# Fitting a nanobody to a Streptomyces transpeptidase

How do you grip a surface where greasy side chains sit among charged and polar ones? The target, an L,D-transpeptidase family protein from Streptomyces, poses this problem with a site of helix, strand and loop that mixes leucines and prolines with arginines and amides.

Target sequence: MTEPPPVLLRPKDGSVPLGWEAIRVARFYGLQVLTRLNPPGTVVIDPVGQAVYLFVALGATGQWPPLPEQGRLTVTTSVDLPPASRRTPPGTYWLVPPSRGAIRLTNADALRKALADLLPEWTGGLR

Starting nanobody: QVQLVESGGGLVQPGRSLRLSCAASGYTSDIYMMAWYRQAPGKQRELVASIFSGGGTLYADSVKGRFTISRDNGKNTVYLQMNSLKPEDTAVYYCNVGYKSYWGQGTQVTVSS

Modelled complex:
């Protein structure tokens, strides 16, 4: 798939499953990742938590190596999404907003590679 | 399609300052990051500084404390204030936006006595 599918931010009535999972990474590394993606999908910044969230297709991280402690890298489906119009601090905000109410997904393989370049502990034993 | 216009380059003596400007026009609504890169003769192009929507910044170690990236409020114009210039800062400086690899033609900065 060369472009991300539209994905609802949250099912209104629970009848449509969540189509994404979020990659949370410490802001220091997250901003650097953004210089390596062309382009990223939707991006949320959490200034209080010092974190960046990127969104991939649900299940796309299933073949990732075990996550390192470095970068505080986690995968989650629990994200306090900012109001649609919030584009600046304070609080969480959209750095790259959804398109037409849908989260734009980042290519999971591209994201993994960019993160691995920045987090040498993650794939230090892989060839 | 984004069009980028850099300006403010020139020849200066070591220790002096320059201010580069880059105006982005055209399709600008999805710009989440603006950046300055530089390329010295015989070297790869390197990131100098980035500024993100919402105000976050990144700097190369070689320029930290000397260069400051900033932008106009609500506009797609980015600046690079370059203080305490050194001969190793000599390069063509390019403006870039993080949406696809849009580049300007660059502006020459030469630091020499």
């Amino acid at each position: 798939m060369t472009e991300p599918p539209p994905v609802l931010l949250r099912p209104k009535d629970g009848s449509v499953p969540l189509g994404w999972e979020a990659i949370r990474v410490a802001r220091f590394y997250g901003l650097q990742v953004l210089t390596r993606l062309n382009p990223p999908g939707t991006v949320v910044i959490d200034p209080v938590g010092q974190a960046v969230y990127l969104f991939v297709a649900l299940g796309a991280t299933g073949q990732w190596p075990p996550l390192p402690e470095q970068g505080r890298l986690t995968v989650t489906t629990s994200v306090d999404l900012p109001p649609a119009s919030r584009r600046t601090p304070p609080g969480t905000y959209w750095l790259v907003p959804p398109s037409r109410g849908a989260i734009r997904l980042t290519n999971a393989d591209a994201l993994r590679k960019a993160l691995a370049d920045l987090l040498p502990e993650w794939t230090g034993g892989l060839r | 399609q984004v069009q980028l216009v850099e300006s403010g380059g020139g020849l200066v003596q070591p220790g002096r300052s320059l201010r580069l400007s880059c105006a982005a026009s055209g399709y600008t609504s999805d710009i989440y990051m603006m950046a300055w890169y530089r390329q010295a003769p015989g070297k790869q192009r390197e990131l100098v500084a980035s500024i993100f929507s919402g105000g976050g910044t990144l700097y190369a170690d070689s320029v930290k404390g000397r260069f400051t990236i900033s932008r106009d409020n609500g506009k797609n114009t980015v600046y690079l204030q370059m203080n305490s210039l050194k001969p190793e800062d000599t390069a063509v400086y390019y403006c870039n936006v993080g949406y696809k690899s849009y580049w300007g033609q660059g502006t020459q900065v030469t630091v020499s006595s």

Every structure and outcome described here is computed, not measured. Numbering runs sequentially along each chain, without an antibody scheme. Each trial alters the nanobody and is compared with the reference, the best design so far.

## Trial 1

Problem: What happens with Tyr32Phe in CDR1, plus Gly54Ser and Leu58Ile in CDR2?

Solution: The trio is predicted to weaken binding sharply. In the reference, Tyr32 rests on target Pro40, Leu95 and Val96, Gly54 grazes target Pro89 and Tyr93, and Leu58 meets target Leu31 and Gln32. The variant cannot be placed reliably, so the cause stays open.

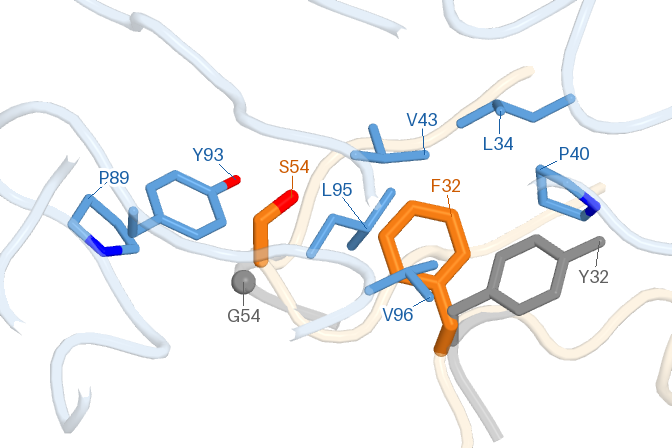
Tyr32Phe and Gly54Ser overlaid on the reference pose near target Pro40 and Tyr93, with old side chains gray, new ones orange and target residues blue. Dashes in these pictures mark polar contacts in a single prediction; the text goes by what most predictions agree on, which may be fewer bonds.

## Trial 2

Problem: How do two CDR2 isoleucines, Phe52Ile and Gly54Ile, fare?

Solution: They score far below the reference, with no dependable pose. Phe52 had covered target Leu31 and Leu34. Removing its ring or adding bulk at position 54 could each be responsible.

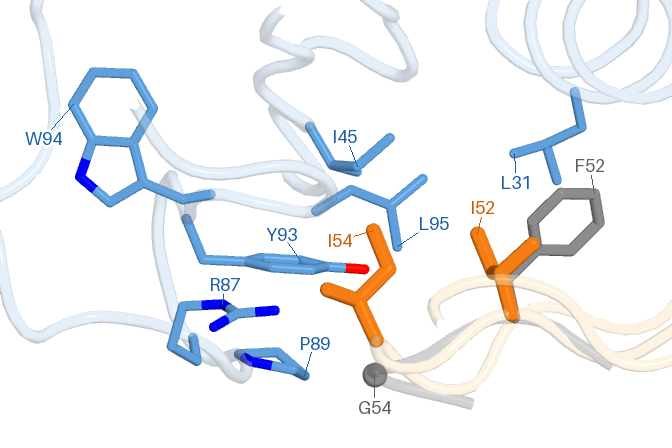
Phe52Ile and Gly54Ile overlaid on the reference pose near target Leu31 and Tyr93.

## Trial 3

Problem: What about Phe52Leu with Leu58Ile?

Solution: This is expected to be a much weaker binder, and its placement is uncertain. Both positions stay hydrophobic, but both had touched target Leu31, so shape may matter against this helix.

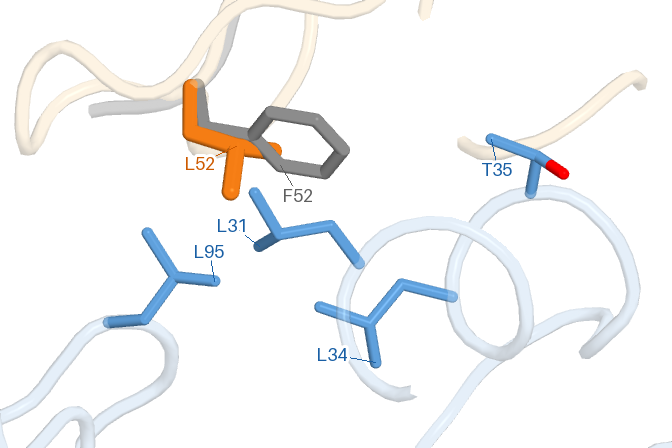
Phe52Leu overlaid on the reference pose beside target Leu31 and Leu34.

## Trial 4

Problem: What do Gly54Asp, Gly56Asp and Leu58Tyr do to CDR2?

Solution: The combination is computed to be highly unfavorable. Gly56 had brushed target Arg27, a plausible partner for aspartate, but no trustworthy pose emerges to show a pairing. Two new charges and a larger ring may overload the loop.

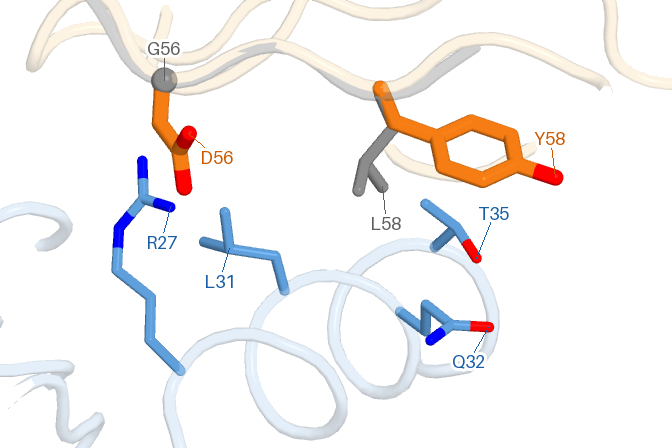
Leu58Tyr and Gly56Asp overlaid on the reference pose near target Arg27, Leu31 and Gln32.

## Trial 5

Problem: How does the design respond to Tyr32Met, Ser50Ala and Ser101Val, spread across the CDRs?

Solution: It scores far below the reference and has no credible pose. Ser50 and Ser101 only skimmed target Thr35 and Asn38, respectively, so the well-seated Tyr32 ring is the likeliest loss, though it is not tested alone here.

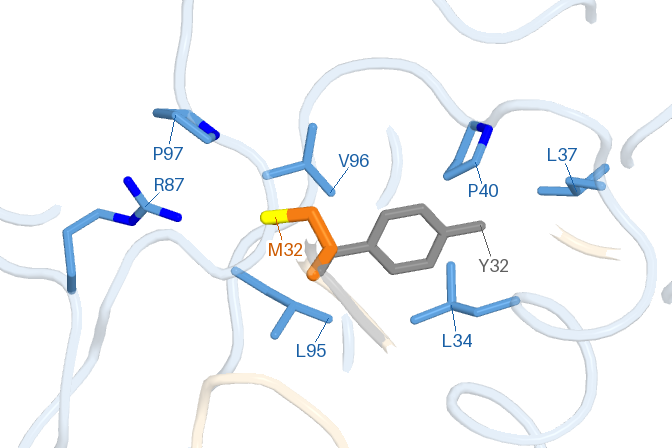
Tyr32Met overlaid on the reference pose near target Pro40, Leu95 and Val96.

## Trial 6

Problem: What follows from Ser50Pro in CDR2 and Tyr99Met in CDR3?

Solution: The pair is predicted to strengthen binding greatly and becomes the reference. Pro50 presses against target Thr35, which serine only skimmed, plausibly because its nonpolar ring suits the threonine methyl. Met99 lightly touches target Asn38, whereas tyrosine had no stable partner, and binder Lys100 now settles against Asn38 too. Neither substitution can be credited alone.

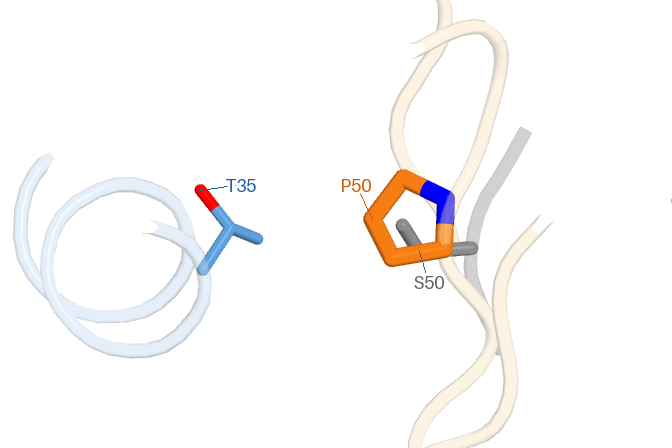
Ser50Pro beside target Thr35.

## Trial 7

Problem: What is the effect of Tyr32Gln and Met33Ser in CDR1?

Solution: They are predicted to be severely deleterious, leaving the pose unresolved. Tyr32 had lain against target Pro40 and Val96, and Met33 against target Thr35. Smaller polar side chains probably cover these surfaces poorly.

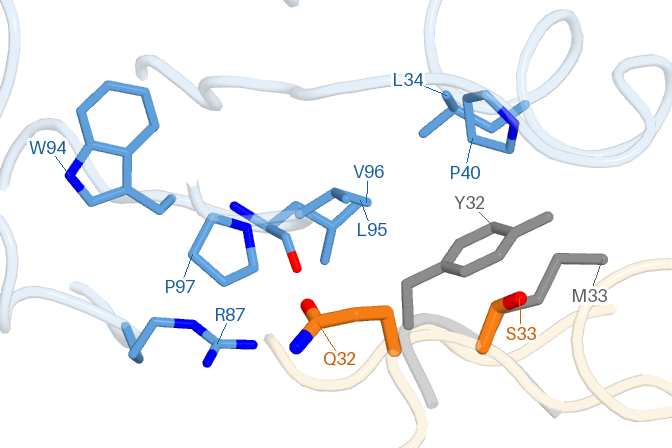
Tyr32Gln and Met33Ser overlaid on the reference pose near target Leu34, Pro40 and Val96.

## Trial 8

Problem: And Tyr32Arg alone?

Solution: It scores far below the reference, with no reliable placement. A flexible, charged side chain seems a poor replacement for a ring lying on target Pro40 and Val96.

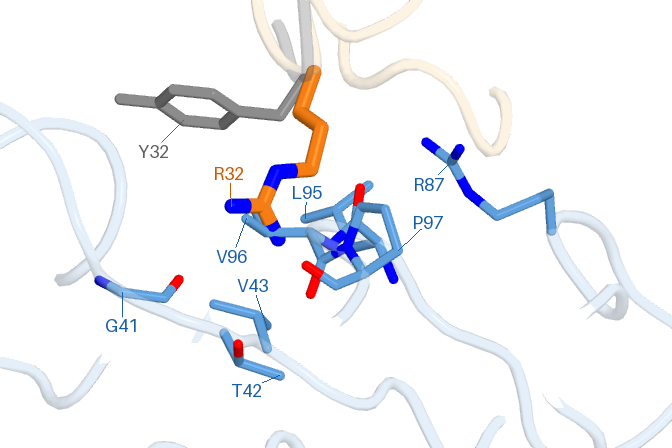
Tyr32Arg overlaid on the reference pose near target Arg87, Leu95 and Val96.

## Trial 9

Problem: Where does Tyr32Lys with Phe52Leu lead?

Solution: A much weaker binder is expected, and the pose is uncertain. Lysine brings charge to the same nonpolar patch, while leucine replaces the ring that touched target Leu31, Leu34 and Leu95. Trial 8 suggests the change at 32 could suffice.

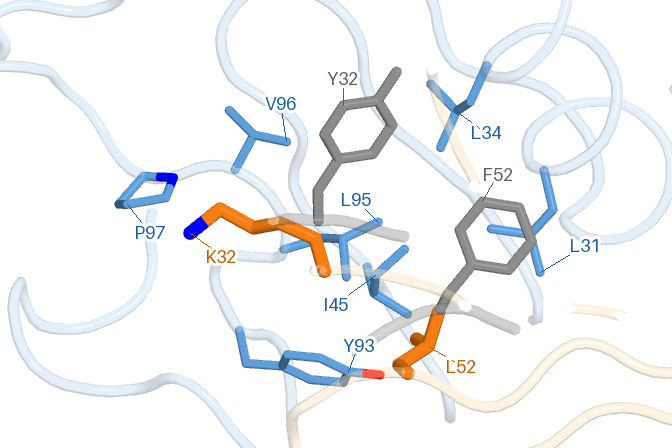
Phe52Leu and Tyr32Lys near target Leu31, Leu95 and Val96.

## Trial 10

Problem: How does CDR3 take Gly98Tyr and Lys100Asp?

Solution: The pair is computed to be unfavorable. Lys100 had hydrogen-bonded to the backbone of target Thr35 and, through its own backbone, to target Asn38. The shorter Asp100 merely grazes Asn38. Tyr98 finds no lasting partner where glycine brushed target Asn38 and Pro39, and binder Met33 loses target Thr35.

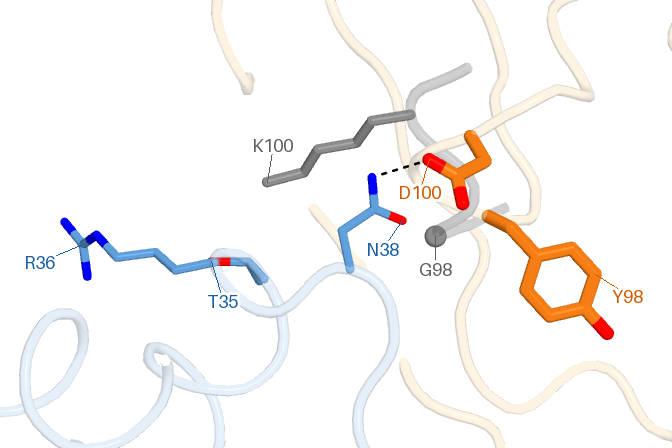
Lys100Asp and Gly98Tyr near target Thr35, Arg36 and Asn38.

## Trial 11

Problem: What does Gly56Leu do in CDR2?

Solution: It is predicted to be beneficial and is carried forward. Glycine hardly reached target Arg27, while leucine lies against both Arg27 and Leu31. An arginine's stem is hydrocarbon, which probably lets a greasy side chain nestle there.

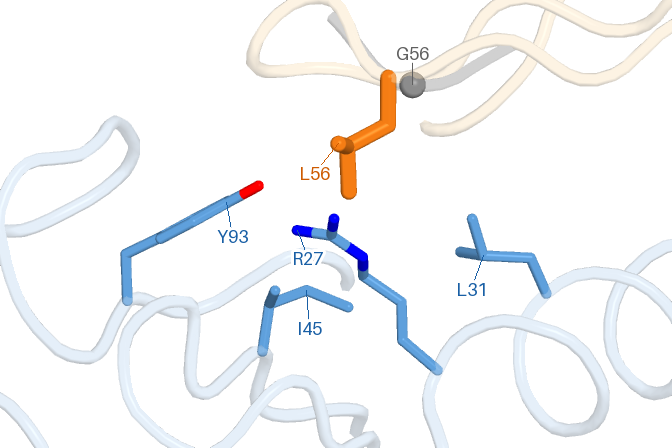
Gly56Leu beside target Arg27 and Leu31.

## Trial 12

Problem: How do Pro50Ile, Phe52Leu and Leu56Lys compare?

Solution: They score far below the reference, and the nanobody shifts. Position 50 moves from target Thr35 to Leu31, and Leu52 misses target Leu34. Lys56 holds no stable contact, perhaps repelled by target Arg27. Binder Tyr32 and Met33 lose target Pro40 and Thr35, respectively, and the salt bridge from binder Asp30 to target Arg87 breaks.

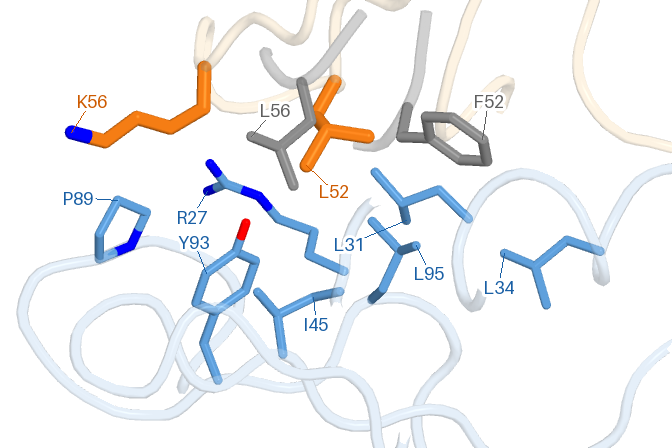
Phe52Leu and Leu56Lys near target Arg27, Leu31 and Leu34.

## Trial 13

Problem: What comes of Phe52Trp with Lys100Leu?

Solution: The pair is predicted to weaken binding markedly. Tryptophan keeps phenylalanine's partners and adds target Thr35, but Leu100 lacks lysine's hydrogen bonds and only skims the target. Binder Asp30 and Leu56 also lose target Arg87 and Arg27, respectively. A local gain apparently cannot offset these wider losses.

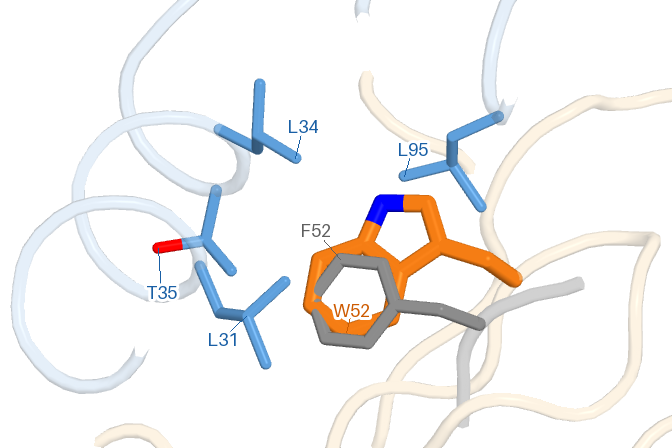
Phe52Trp among target Leu31, Leu34, Thr35 and Leu95.

## Trial 14

Problem: What happens with two aromatics, Leu56Tyr and Gly98Trp?

Solution: This variant scores below the reference. Tyr56 keeps leucine's partners, hydrogen-bonds to target Arg27 and reaches target Ile45 and Tyr93. Trp98 leans on target Pro39, and binder Ser53 gains a backbone hydrogen bond to Tyr93. However, binder Lys100 loses its hold on target Asn38. Together with trial 10, this suggests that bulk at 98 disturbs CDR3.

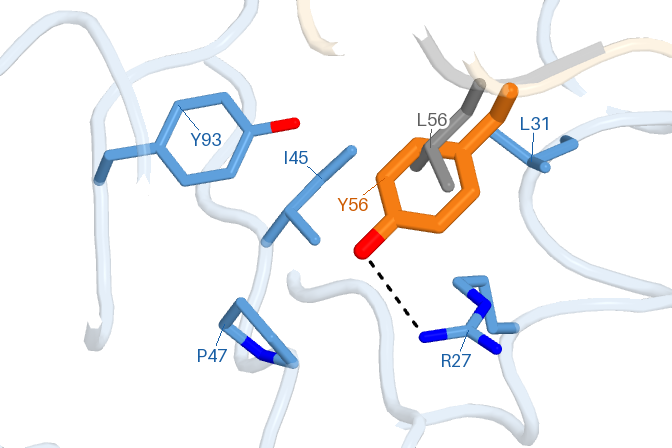
Leu56Tyr among target Arg27, Leu31, Ile45 and Tyr93.

## Trial 15

Problem: What does Tyr32Leu do on its own?

Solution: It is computed to be strongly unfavorable. Leucine retains target Leu95 and Val96 but misses Pro40. Binder Leu56 slips from target Arg27 to Ile45, and both the Asp30 salt bridge and the Lys100 bond to target Thr35 disappear. The tyrosine may help position the whole nanobody.

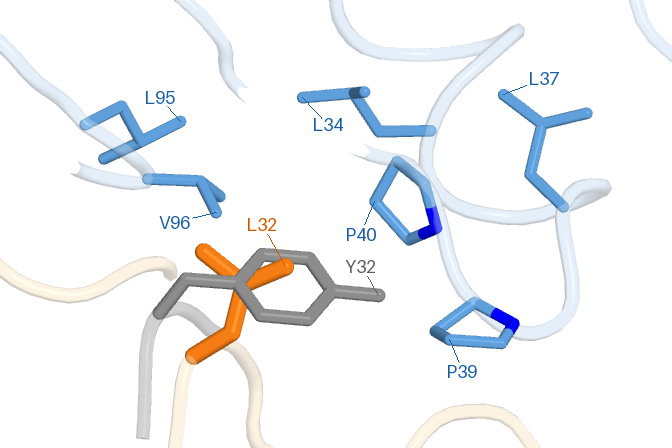
Tyr32Leu near target Pro40, Leu95 and Val96.

## Trial 16

Problem: How do Phe52Ile, Ser53Arg and Leu56Met fare together?

Solution: The trio is predicted to strengthen binding and becomes the reference. Ser53 only grazed target Tyr93 and Leu95. Arg53 hydrogen-bonds to the backbone of target Arg87, Trp94 and Leu95, lies along Thr88 and Leu95, and bonds to Tyr93 through its own backbone. These bonds plausibly outweigh the nearby like charge of Arg87.

Ile52 trades target Leu34 for Ile45, while binder Met33 picks up target Leu31 and Leu34. Met56 keeps leucine's partners and adds target Ile45 and Gln50, and the backbone of binder Thr57 bonds to target Arg27. In exchange, binder Pro50 and Lys100 lose their close contacts with target Thr35, and Lys100 no longer rests on Asn38. The gain belongs to the set as a whole.

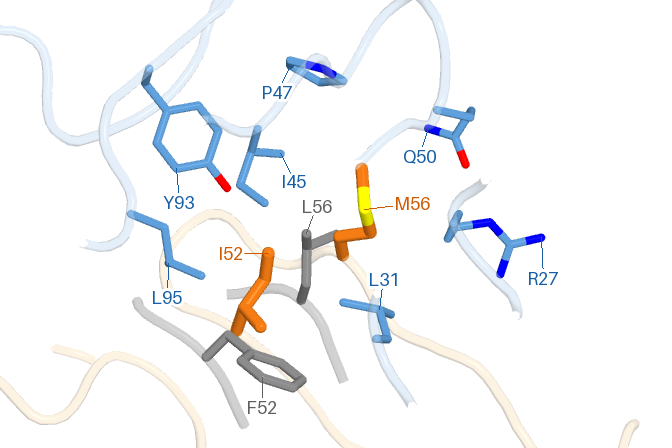
Leu56Met and Phe52Ile near target Arg27, Leu31, Ile45 and Gln50.

## Trial 17

Problem: What is the effect of Met99Val in CDR3?

Solution: A much weaker binder is expected. Valine sits against target Leu37 and Asn38, where methionine only brushed Asn38 and Pro39. Yet binder Met33 loses target Leu31, and Met56 loses target Gln50. These modest changes do not readily explain so large a drop.

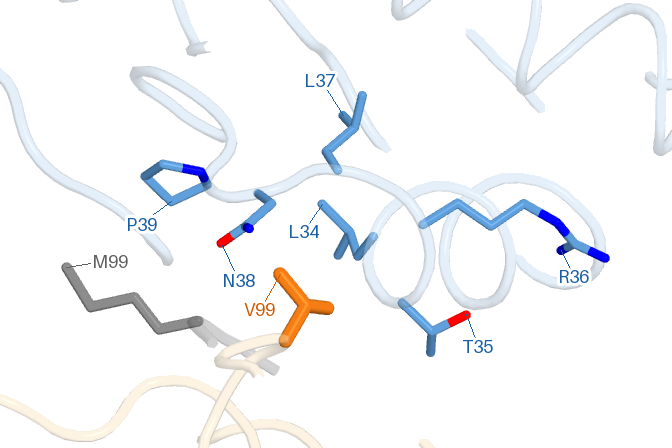
Met99Val near target Leu37, Asn38 and Pro39.

## Trial 18

Problem: How does Gly54Leu fare alone?

Solution: It is predicted to be highly deleterious, with no dependable pose. Glycine lies just against target Pro89 and Tyr93, possibly leaving no room for leucine.

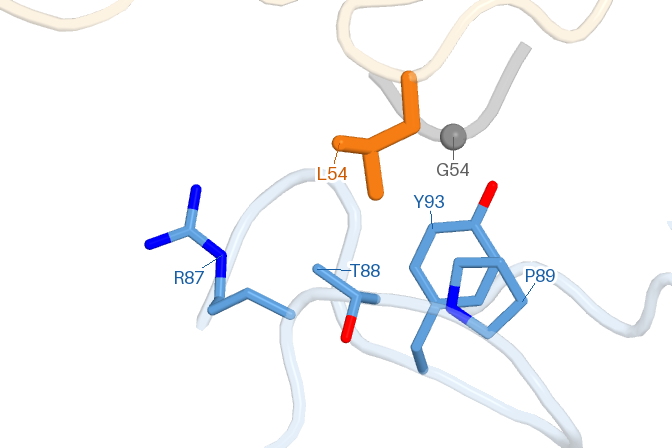
Gly54Leu near target Pro89 and Tyr93.

## Trial 19

Problem: And the smaller Gly54Ser?

Solution: It also scores far below the reference and cannot be placed reliably. Either the gap beside target Pro89 and Tyr93 is very tight, or the loop needs a backbone shape that only glycine adopts easily.

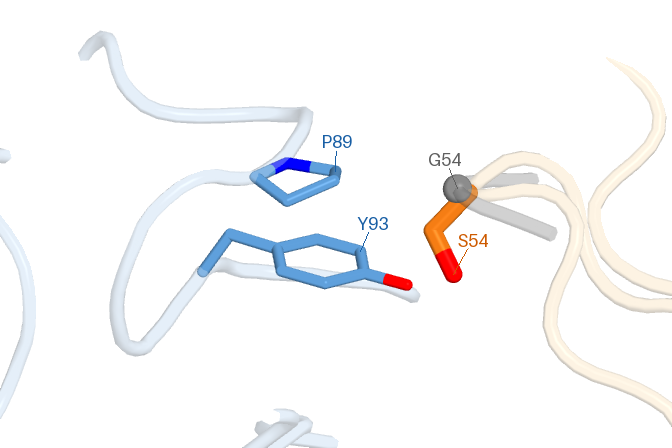
Gly54Ser overlaid on the reference pose near target Pro89 and Tyr93.

## What this target wants

The best design comes from trial 16 and carries Ser50Pro, Phe52Ile, Ser53Arg, Gly56Met and Tyr99Met. It scores far above the start, and its interface is predicted with confidence.

Final nanobody: QVQLVESGGGLVQPGRSLRLSCAASGYTSDIYMMAWYRQAPGKQRELVAPIIRGGMTLYADSVKGRFTISRDNGKNTVYLQMNSLKPEDTAVYYCNVGMKSYWGQGTQVTVSS

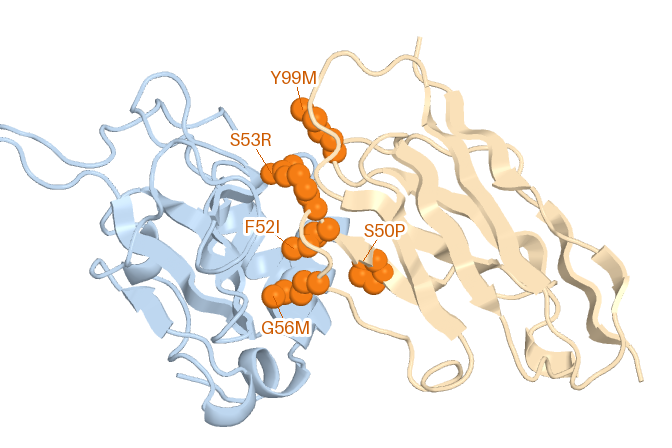
The final complex, with the target pale blue, the binder pale orange and side chains changed from the start as orange spheres.

The predictions favor nonpolar cover for the target helix around Leu31, supplied by binder Met33, Ile52, Met56 and Leu58, with framework Leu47 on target Thr35. Position 56 benefits from a hydrophobic side chain that reaches target Arg27. Position 52 accommodates phenylalanine or, alongside Arg53 and Met56, isoleucine.

They also favor tyrosine at binder position 32, spanning target Pro40, Leu95 and Val96. Nearby, binder Asp30 pairs with target Arg87, and Arg53 offers long-reaching hydrogen-bond donors to the target backbone. Pro50 and Met99 are favored as a pair, with methionine preferred over valine at 99.

The clearest things to avoid are replacing Tyr32 and putting any side chain at 54. Bulk at 98, charge at 56 and replacements of Leu58 or Lys100 also fare poorly, though only in combinations. Throughout, the predictions favor new contacts that leave the rest of the interface well seated.